# Changing a nanobody against bacterial glutaredoxin, one residue at a time

The starting design is a nanobody (VHH) with no reliably predicted position on its target, a bacterial glutaredoxin. All structures and binding effects here are computed predictions, not experimental results.

Target sequence: MADTVLALLDGVDEMLVAKGKNIQRYDLGRERPDDDELRGLMLGRSGKLRAPTIRQGNRLLVGYNQDLVAELL

Starting nanobody: QLQLVESGGGLVQAGGSMRLSCAASGFSSIALMGWHRQAPGKQRELVAKIFDGNPFIDDSVKGRFTISRDNTKNTVYLQMNSLKVEDTAVYYCAAIDLSGSIDFAYWGQGTQVTVSS

This is the structural model for those sequences.
């Protein structure tokens, strides 16, 4: 999973990651975190993709909170 | 096979009402359903969505449109009241299913709503 998870970012310009009640926004075209940081953002403790992970156009939304729901659709 | 099928569109006079339906088939755990619309020459825009029973209605149609969902039929409805000519558009159903490792938004083919003055 760790080596394959980054392929999910192909064509992704922005990643939104739920952290508690907040959303962290990453512009992958301008200031992309390194691969280990990206894996830490996308994978849970089990080494599996955080649930939910949703692709919507050129955006990837990782994890769940109410503010992230407002970004869906 | 995952499929969203819209129905209920057509011609209606301004001030009238119309109810759109969107039936989802092949989905196992739909978390979010909604409606977008696209008027001629315009970008597709959100109209309404419903997540875990909680509706969201865009400000442009608030007070006139409502959204509801029948979980036993995996069907979402858009009730449109006090219709205006500017509501004329193709209305698209959208859904997100949380059954895979990564999930995607799915879209229907759209249904035309035409509001005449």
């Amino acid at each position: 999973m760790a080596d394959t998870v980054l392929a999910l970012l192909d064509g992704v310009d922005e990643m939104l990651v739920a952290k508690g009640k907040n959303i962290q926004r990453y512009d992958l075209g301008r200031e992309r975190p390194d691969d280990d940081e990206l894996r830490g953002l996308m994978l849970g403790r089990s080494g599996k993709l955080r649930a939910p992970t949703i692709r919507q156009g050129n955006r990837l939304l990782v994890g769940y909170n109410q503010d992230l729901v407002a970004e869906l659709l | 096979q995952l499929q969203l099928v819209e129905s209920g569109g057509g011609l209606v006079q301004a001030g009238g009402s119309m109810r759109l339906s969107c039936a989802a088939s092949g989905f196992s755990s739909i978390a979010l359903m909604g409606w977008h619309r696209q008027a001629p020459g315009k970008q597709r825009e959100l109209v309404a969505k419903i997540f875990d029973g909680n509706p969201f209605i865009d400000d442009s149609v608030k007070g006139r449109f409502t959204i509801s969902r029948d979980n036993t039929k995996n069907t979402v409805y858009l009730q449109m009241n006090s219709l205006k000519v500017e509501d004329t558009a193709v209305y698209y159903c959208a859904a997100i299913d949380l059954s895979g490792s990564i999930d995607f938004a799915y879209w229907g083919q759209g249904t035309q709503v035409t509001v005449s003055s």

Numbering runs sequentially along each chain rather than following an antibody scheme. Every change is in the nanobody.

## Ile57Tyr

The first candidate replaces Ile57 in CDR2, whose contacts are unknown, with a larger, aromatic tyrosine. The change is predicted to be tolerated, with no real gain. The nanobody's placement stays uncertain, and the starting sequence remains the working design.

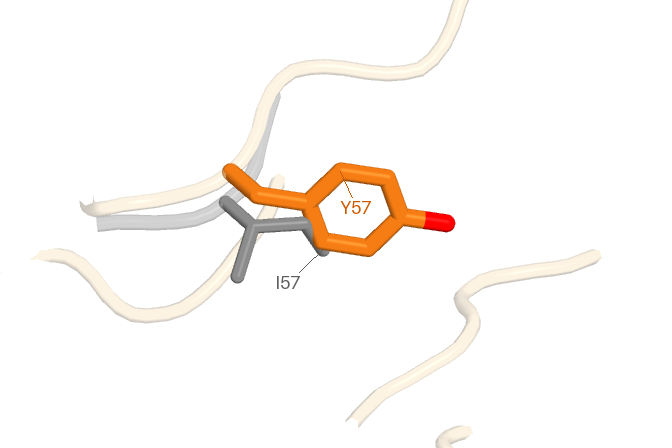
Ile57Tyr, with the old side chain gray and the new one orange; target residues, blue in these close-ups, are too distant to appear here. Only one of the repeated predictions is pictured each time, with dashes for its possible hydrogen bonds; only those that persist from model to model count as bonds in the text.

## Ile96Met

In CDR3, Ile96, also without assignable partners, becomes methionine. This candidate underperforms in silico and is dropped. Methionine is more flexible than branched isoleucine, but there is no dependable geometry to explain the loss.

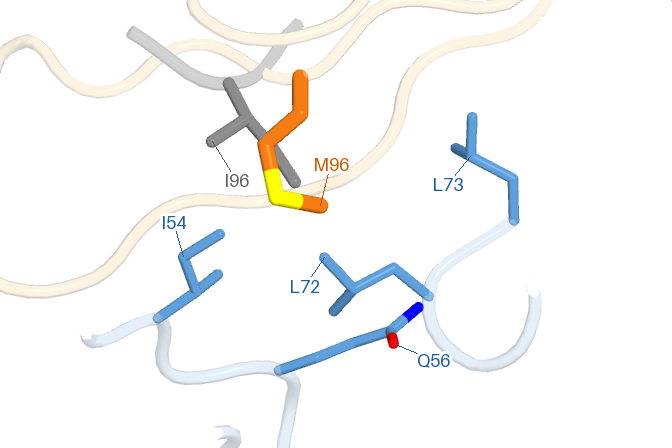
Ile96Met with target Ile54, Gln56, Leu72 and Leu73.

## Phe104Leu

Leucine replaces CDR3's Phe104, whose contacts are likewise undefined. The result is a predicted loss, so phenylalanine stays. The complex is still unsettled, leaving open whether the ring serves the interface or the loop itself.

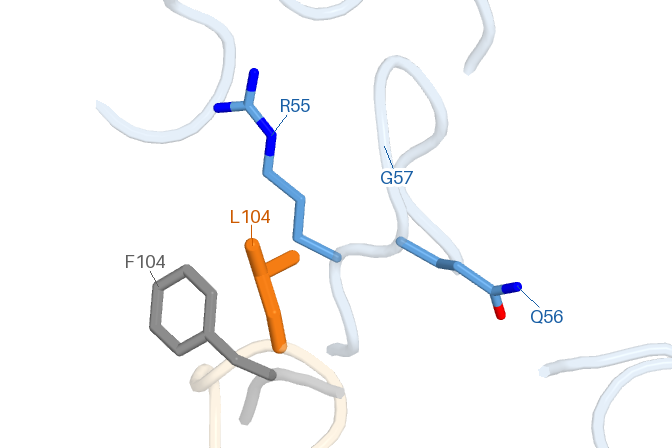
Phe104Leu with target Arg55, Gln56 and Gly57.

## Leu32Phe

Leu32 in CDR1, with no established contacts, grows into phenylalanine. The change is predicted to be harmful and is not kept. No trustworthy arrangement emerges, so a poor fit for the bulkier ring is only a guess.

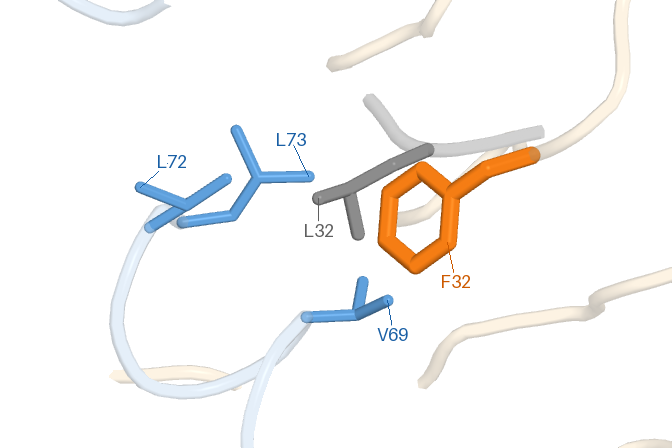
Leu32Phe with target Val69, Leu72 and Leu73.

## Ile102Tyr

Tyrosine takes the place of Ile102, another CDR3 residue with unknown partners. This candidate outperforms the starting sequence in silico and becomes the working design.

The nanobody now has a well-defined position, with Tyr102 lying against target Leu8, Leu49, Thr53 and Arg55. Tyrosine plausibly suits this mixed patch because its broad ring can cover the leucines while its hydroxyl tolerates polar surroundings. Aromatic rings also often pair well with arginine.

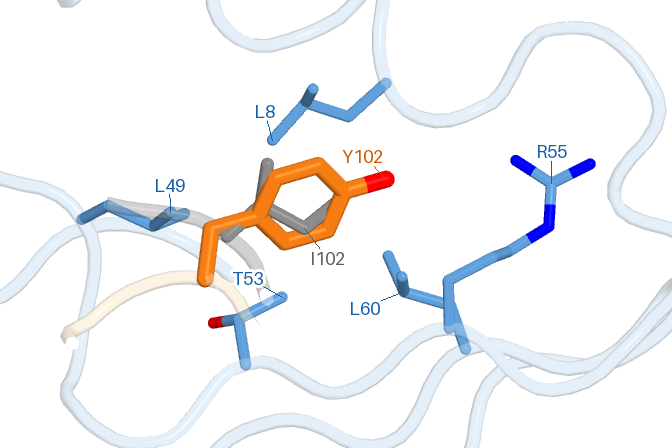
Ile102Tyr with target Leu8, Leu49, Thr53, Arg55 and Leu60.

## Phe51Ser

Phe51 in CDR2 rests on a helical stretch of the target, at Gln66, Val69 and Ala70. Changing it to serine is predicted to be severely damaging, and Phe51 stays. The nanobody can no longer be placed reliably, probably because a small polar side chain cannot cover the largely nonpolar surface under the ring.

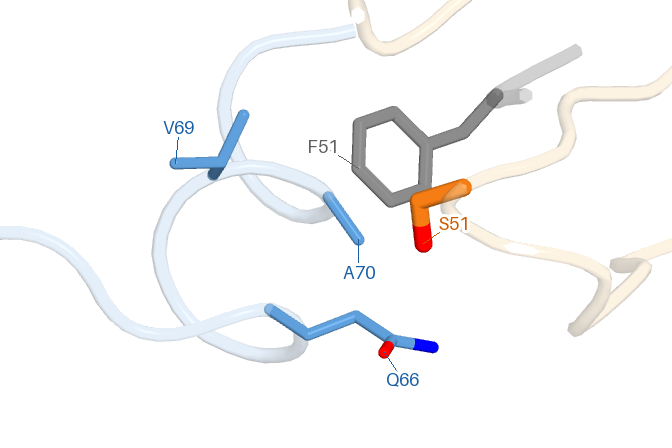
Phe51Ser with target Gln66, Val69 and Ala70.

## Leu98Phe

This candidate puts phenylalanine at CDR3's Leu98, which contacts target Pro52, Ile54 and Tyr64. It performs about equally in silico, so the working design keeps leucine.

The ring meets target Ile54 and Leu72, while nanobody Phe51 trades target Gln66 and Ala70 for Tyr64. This hydrophobic area seems to accommodate the larger residue by rearranging contacts, with no net benefit.

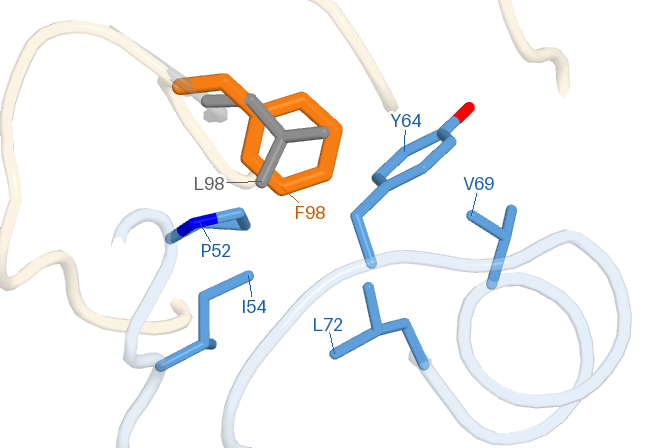
Leu98Phe with target Pro52, Ile54, Tyr64, Val69 and Leu72.

## Ala105Leu

Ala105 in CDR3 touches target Gln56 and hydrogen-bonds, backbone to backbone, with target Arg55. Substituting leucine brings a predicted loss, and alanine is retained. The binding arrangement becomes uncertain. Perhaps a longer side chain is awkward where the two backbones run so close together.

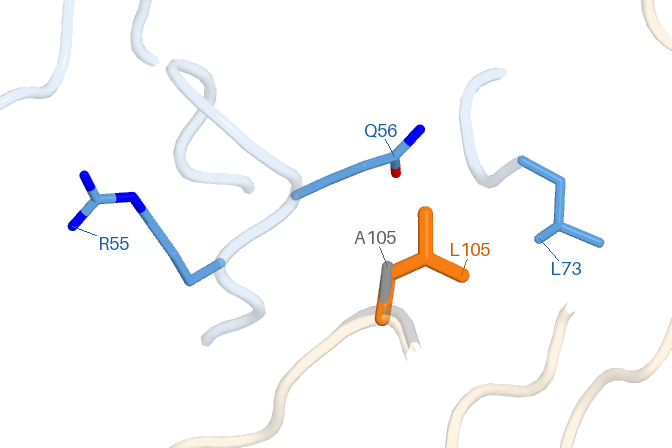
Ala105Leu with target Arg55, Gln56 and Leu73.

## Lys49Ile

Isoleucine replaces CDR2's Lys49, which hydrogen-bonds to the backbone of target Ala70 and Leu72. The candidate underperforms in silico and is set aside.

Its placement is too doubtful to assign new contacts. Lysine's amino group suits the carbonyl oxygens exposed at the end of a helix, and isoleucine's side chain cannot donate a hydrogen bond, which likely explains the loss.

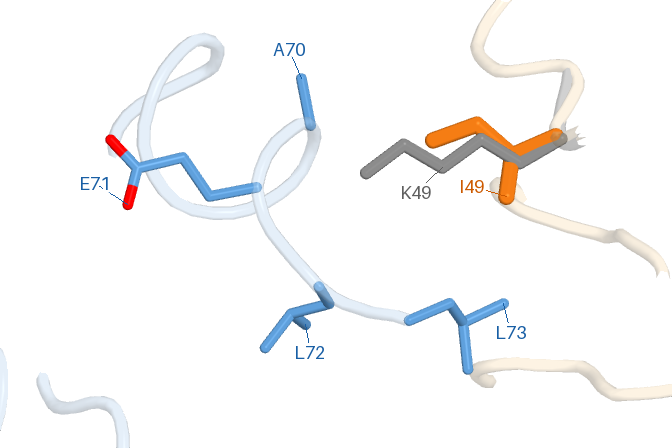
Lys49Ile laid onto the earlier design's pose, with target Ala70, Glu71, Leu72 and Leu73.

## Leu32Ile

Leu32 in CDR1, now seen against target Leu72 and Leu73, becomes its isomer isoleucine. The swap is predicted to be harmless but offers no advantage, so it is not carried forward.

Ile32 keeps those partners and adds target Val69, while nanobody Phe51 again exchanges target Gln66 and Ala70 for Tyr64. Together with Leu32Phe, this suggests that a medium aliphatic side chain matters more than its exact branching.

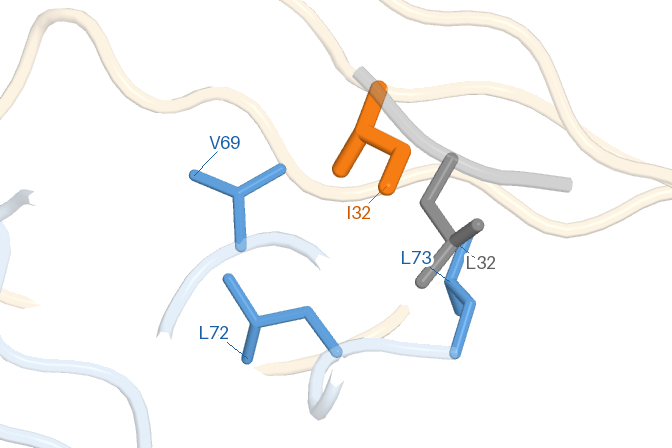
Leu32Ile with target Val69, Leu72 and Leu73.

## Tyr102Lys

Lysine is tried at CDR3's Tyr102, which covers target Leu8, Leu49, Thr53 and Arg55. A large predicted loss follows, and tyrosine stays. The complex loses its defined geometry. Like the original isoleucine, lysine lacks a flat aromatic face, and it may also be repelled by target Arg55.

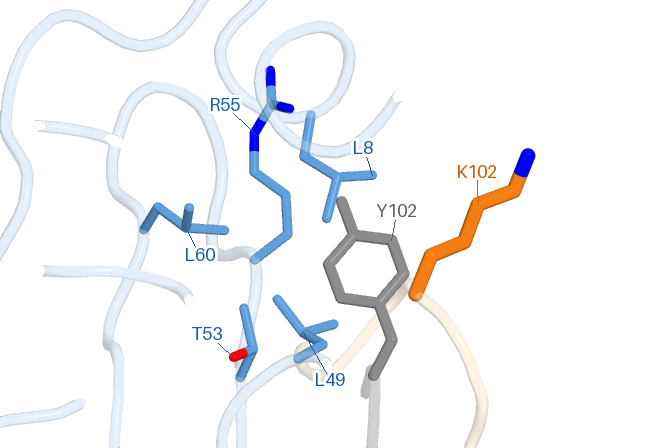
Tyr102Lys laid onto the earlier design's pose, with target Leu8, Leu49, Thr53, Arg55 and Leu60.

## Asp103Ala

Asp103 in CDR3 pairs with a target strand through backbone hydrogen bonds to Thr53 and Arg55. Trimming it to alanine is predicted to be highly advantageous, and the working design becomes Ile102Tyr + Asp103Ala.

Ala103 preserves the pairing and adds contact with target Ile54. A methyl group probably suits that hydrophobic neighbor better than a carboxylate, which is costly to strip of water. Nanobody Lys49 also gains a hydrogen bond to the backbone of target Glu71. Meanwhile, nanobody Ile96 leaves target Ile54, and nanobody Ala105 loses its bond to target Arg55 and its contact with Gln56. A design can evidently improve while giving up some interactions.

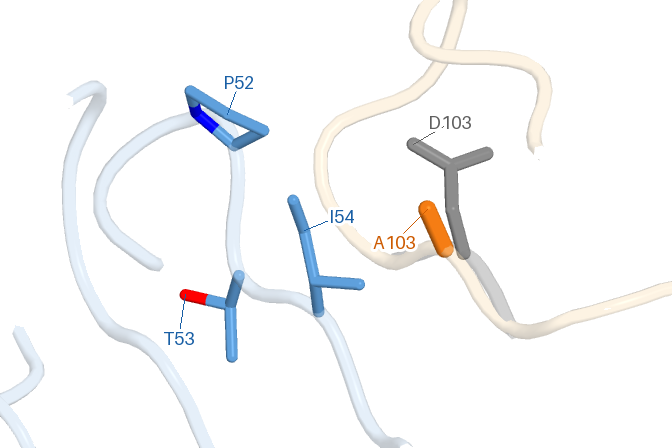
Asp103Ala with target Pro52, Thr53 and Ile54.

## Ala103Asn

Next, Ala103, with its strand pairing and contact to target Ile54, becomes asparagine. This underperforms in silico, so alanine remains.

Asn103 keeps those interactions and even adds a hydrogen bond to the backbone of target Thr53. That bond may not repay the cost of burying a polar amide. Both aspartate and asparagine trail alanine, which points to size or polarity rather than charge alone.

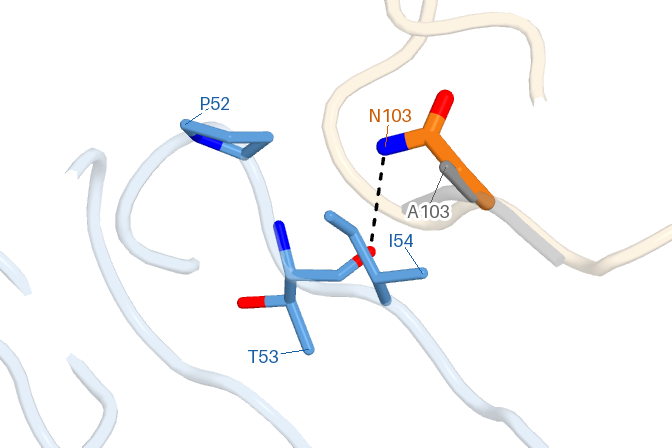
Ala103Asn with target Pro52, Thr53 and Ile54.

## Ala105Gln

In the working design, CDR3's Ala105 now only grazes target Arg55 and Leu73. Extending it to glutamine is predicted to be very harmful, and the change is discarded.

Gln105 and nanobody Lys49 both contact target Leu73, and nanobody Ile96 regains target Ile54. However, Lys49 loses its bond to target Glu71, and nanobody Phe51 loses target Gln66 and Ala70. The longer side chain appears to gain local contact at the expense of CDR2's fit on the helix.

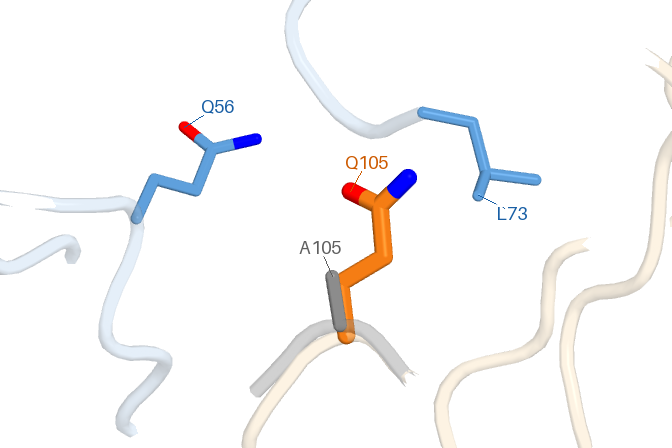
Ala105Gln with target Gln56 and Leu73.

## Ala105Leu, with Ala103 present

Leucine is tried again at Ala105, this time starting from that faint contact with target Arg55 and Leu73. The predicted loss is large, leaving the working design unchanged.

Leu105 restores the backbone bond to target Arg55 and touches Gln56 and Leu73. Yet the gains and losses elsewhere match those with glutamine, including the lost helix contacts. When polar and nonpolar residues cause the same shift, their bulk is the likely cause.

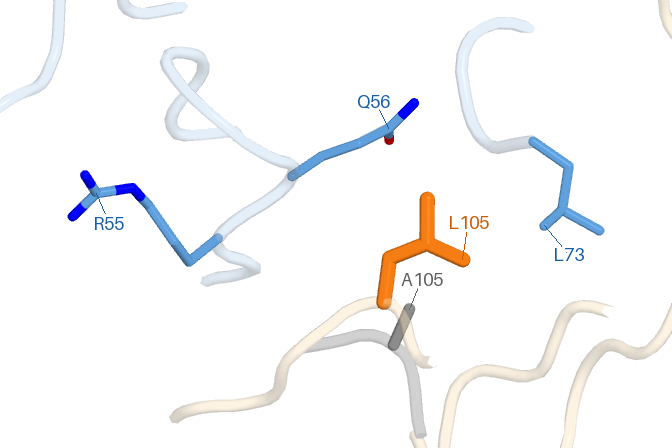
Ala105Leu in the Ala103 background, with target Arg55, Gln56 and Leu73.

## Ala105Pro

The same Ala105, still just brushing target Arg55 and Leu73, now becomes proline. This candidate outperforms the working design by a wide margin in silico and replaces it.

Pro105 sits against target Gln56 and Leu73 without disturbing contacts elsewhere. Its compact ring seems to fill the space without projecting as far as leucine or glutamine. Proline also restricts the backbone, which may hold CDR3 in its binding shape.

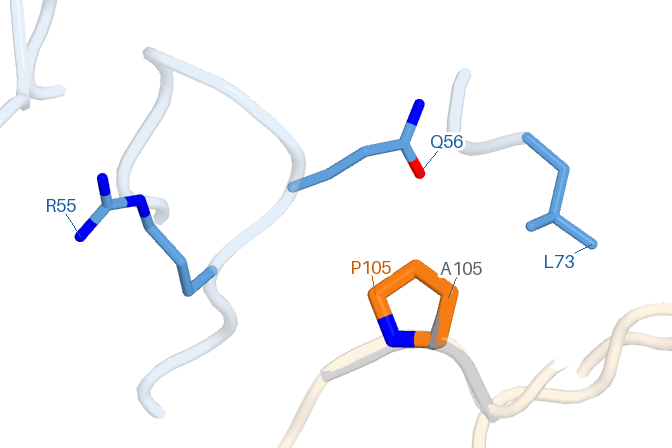
Ala105Pro with target Arg55, Gln56 and Leu73.

## Phe51Ile

Isoleucine replaces CDR2's Phe51, which lies across target Gln66, Val69 and Ala70. The change is predicted to be strongly damaging and is not adopted.

Of those partners, Ile51 reaches only Val69. Nanobody Trp107 picks up target Leu73, but nanobody Lys49, Leu98 and Ala103 lose their interactions with target Glu71, Val69 and Ile54, respectively. Since serine also fares badly, the position seems to need the ring's breadth as well as its hydrophobicity.

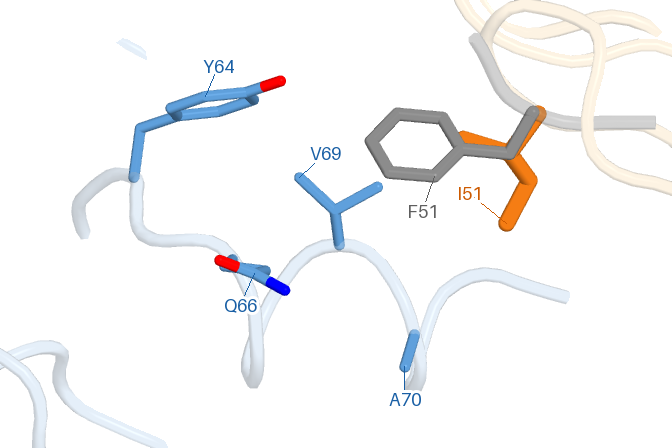
Phe51Ile with target Tyr64, Gln66, Val69 and Ala70.

## The resulting design

The best design overall is Ile102Tyr + Asp103Ala + Ala105Pro. It far outperforms the starting nanobody in silico, and its interface is predicted with confidence.

Final sequence: QLQLVESGGGLVQAGGSMRLSCAASGFSSIALMGWHRQAPGKQRELVAKIFDGNPFIDDSVKGRFTISRDNTKNTVYLQMNSLKVEDTAVYYCAAIDLSGSYAFPYWGQGTQVTVSS

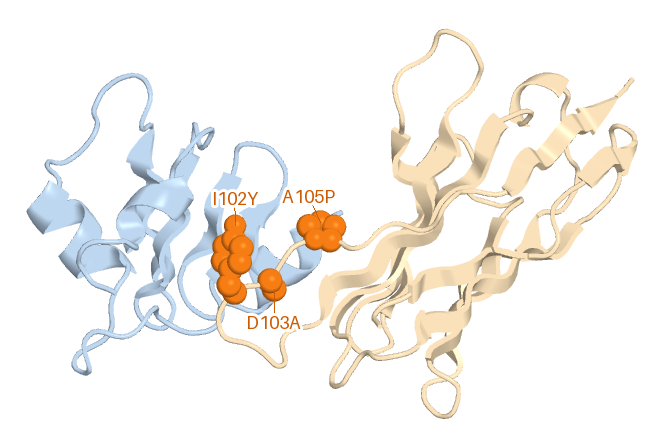
The whole final complex, with the target pale blue, the nanobody pale orange and the side chains that differ from the start as orange spheres.

## What this target wants from a binder

The predictions favor a CDR3 that pairs with the target strand, using the backbone of nanobody Ser101 and Ala103 at target Thr53 and Arg55. Around that pairing, they favor tyrosine at nanobody position 102, a small nonpolar residue at 103 and a compact proline at 105.

At the target helix, they favor the nanobody's aromatic Phe51, with Lys49 donating hydrogen bonds at the helix end. Nanobody Leu32, Ala94 and Ile96 cover the target's Leu72 and Leu73 patch, while nanobody Leu98 meets target Pro52, Ile54, Tyr64 and Val69. Isoleucine at 32 and phenylalanine at 98 appear tolerated in the background tested.

The changes to avoid, by these predictions, are loss of the ring at 51 or 102, loss of the donor at 49, aspartate or asparagine at 103, and long side chains at 105. Leu32Phe, Ile96Met and Phe104Leu are also disfavored, though tested only in the starting design. An added contact is no guarantee of a predicted gain, especially when it disturbs the fit elsewhere.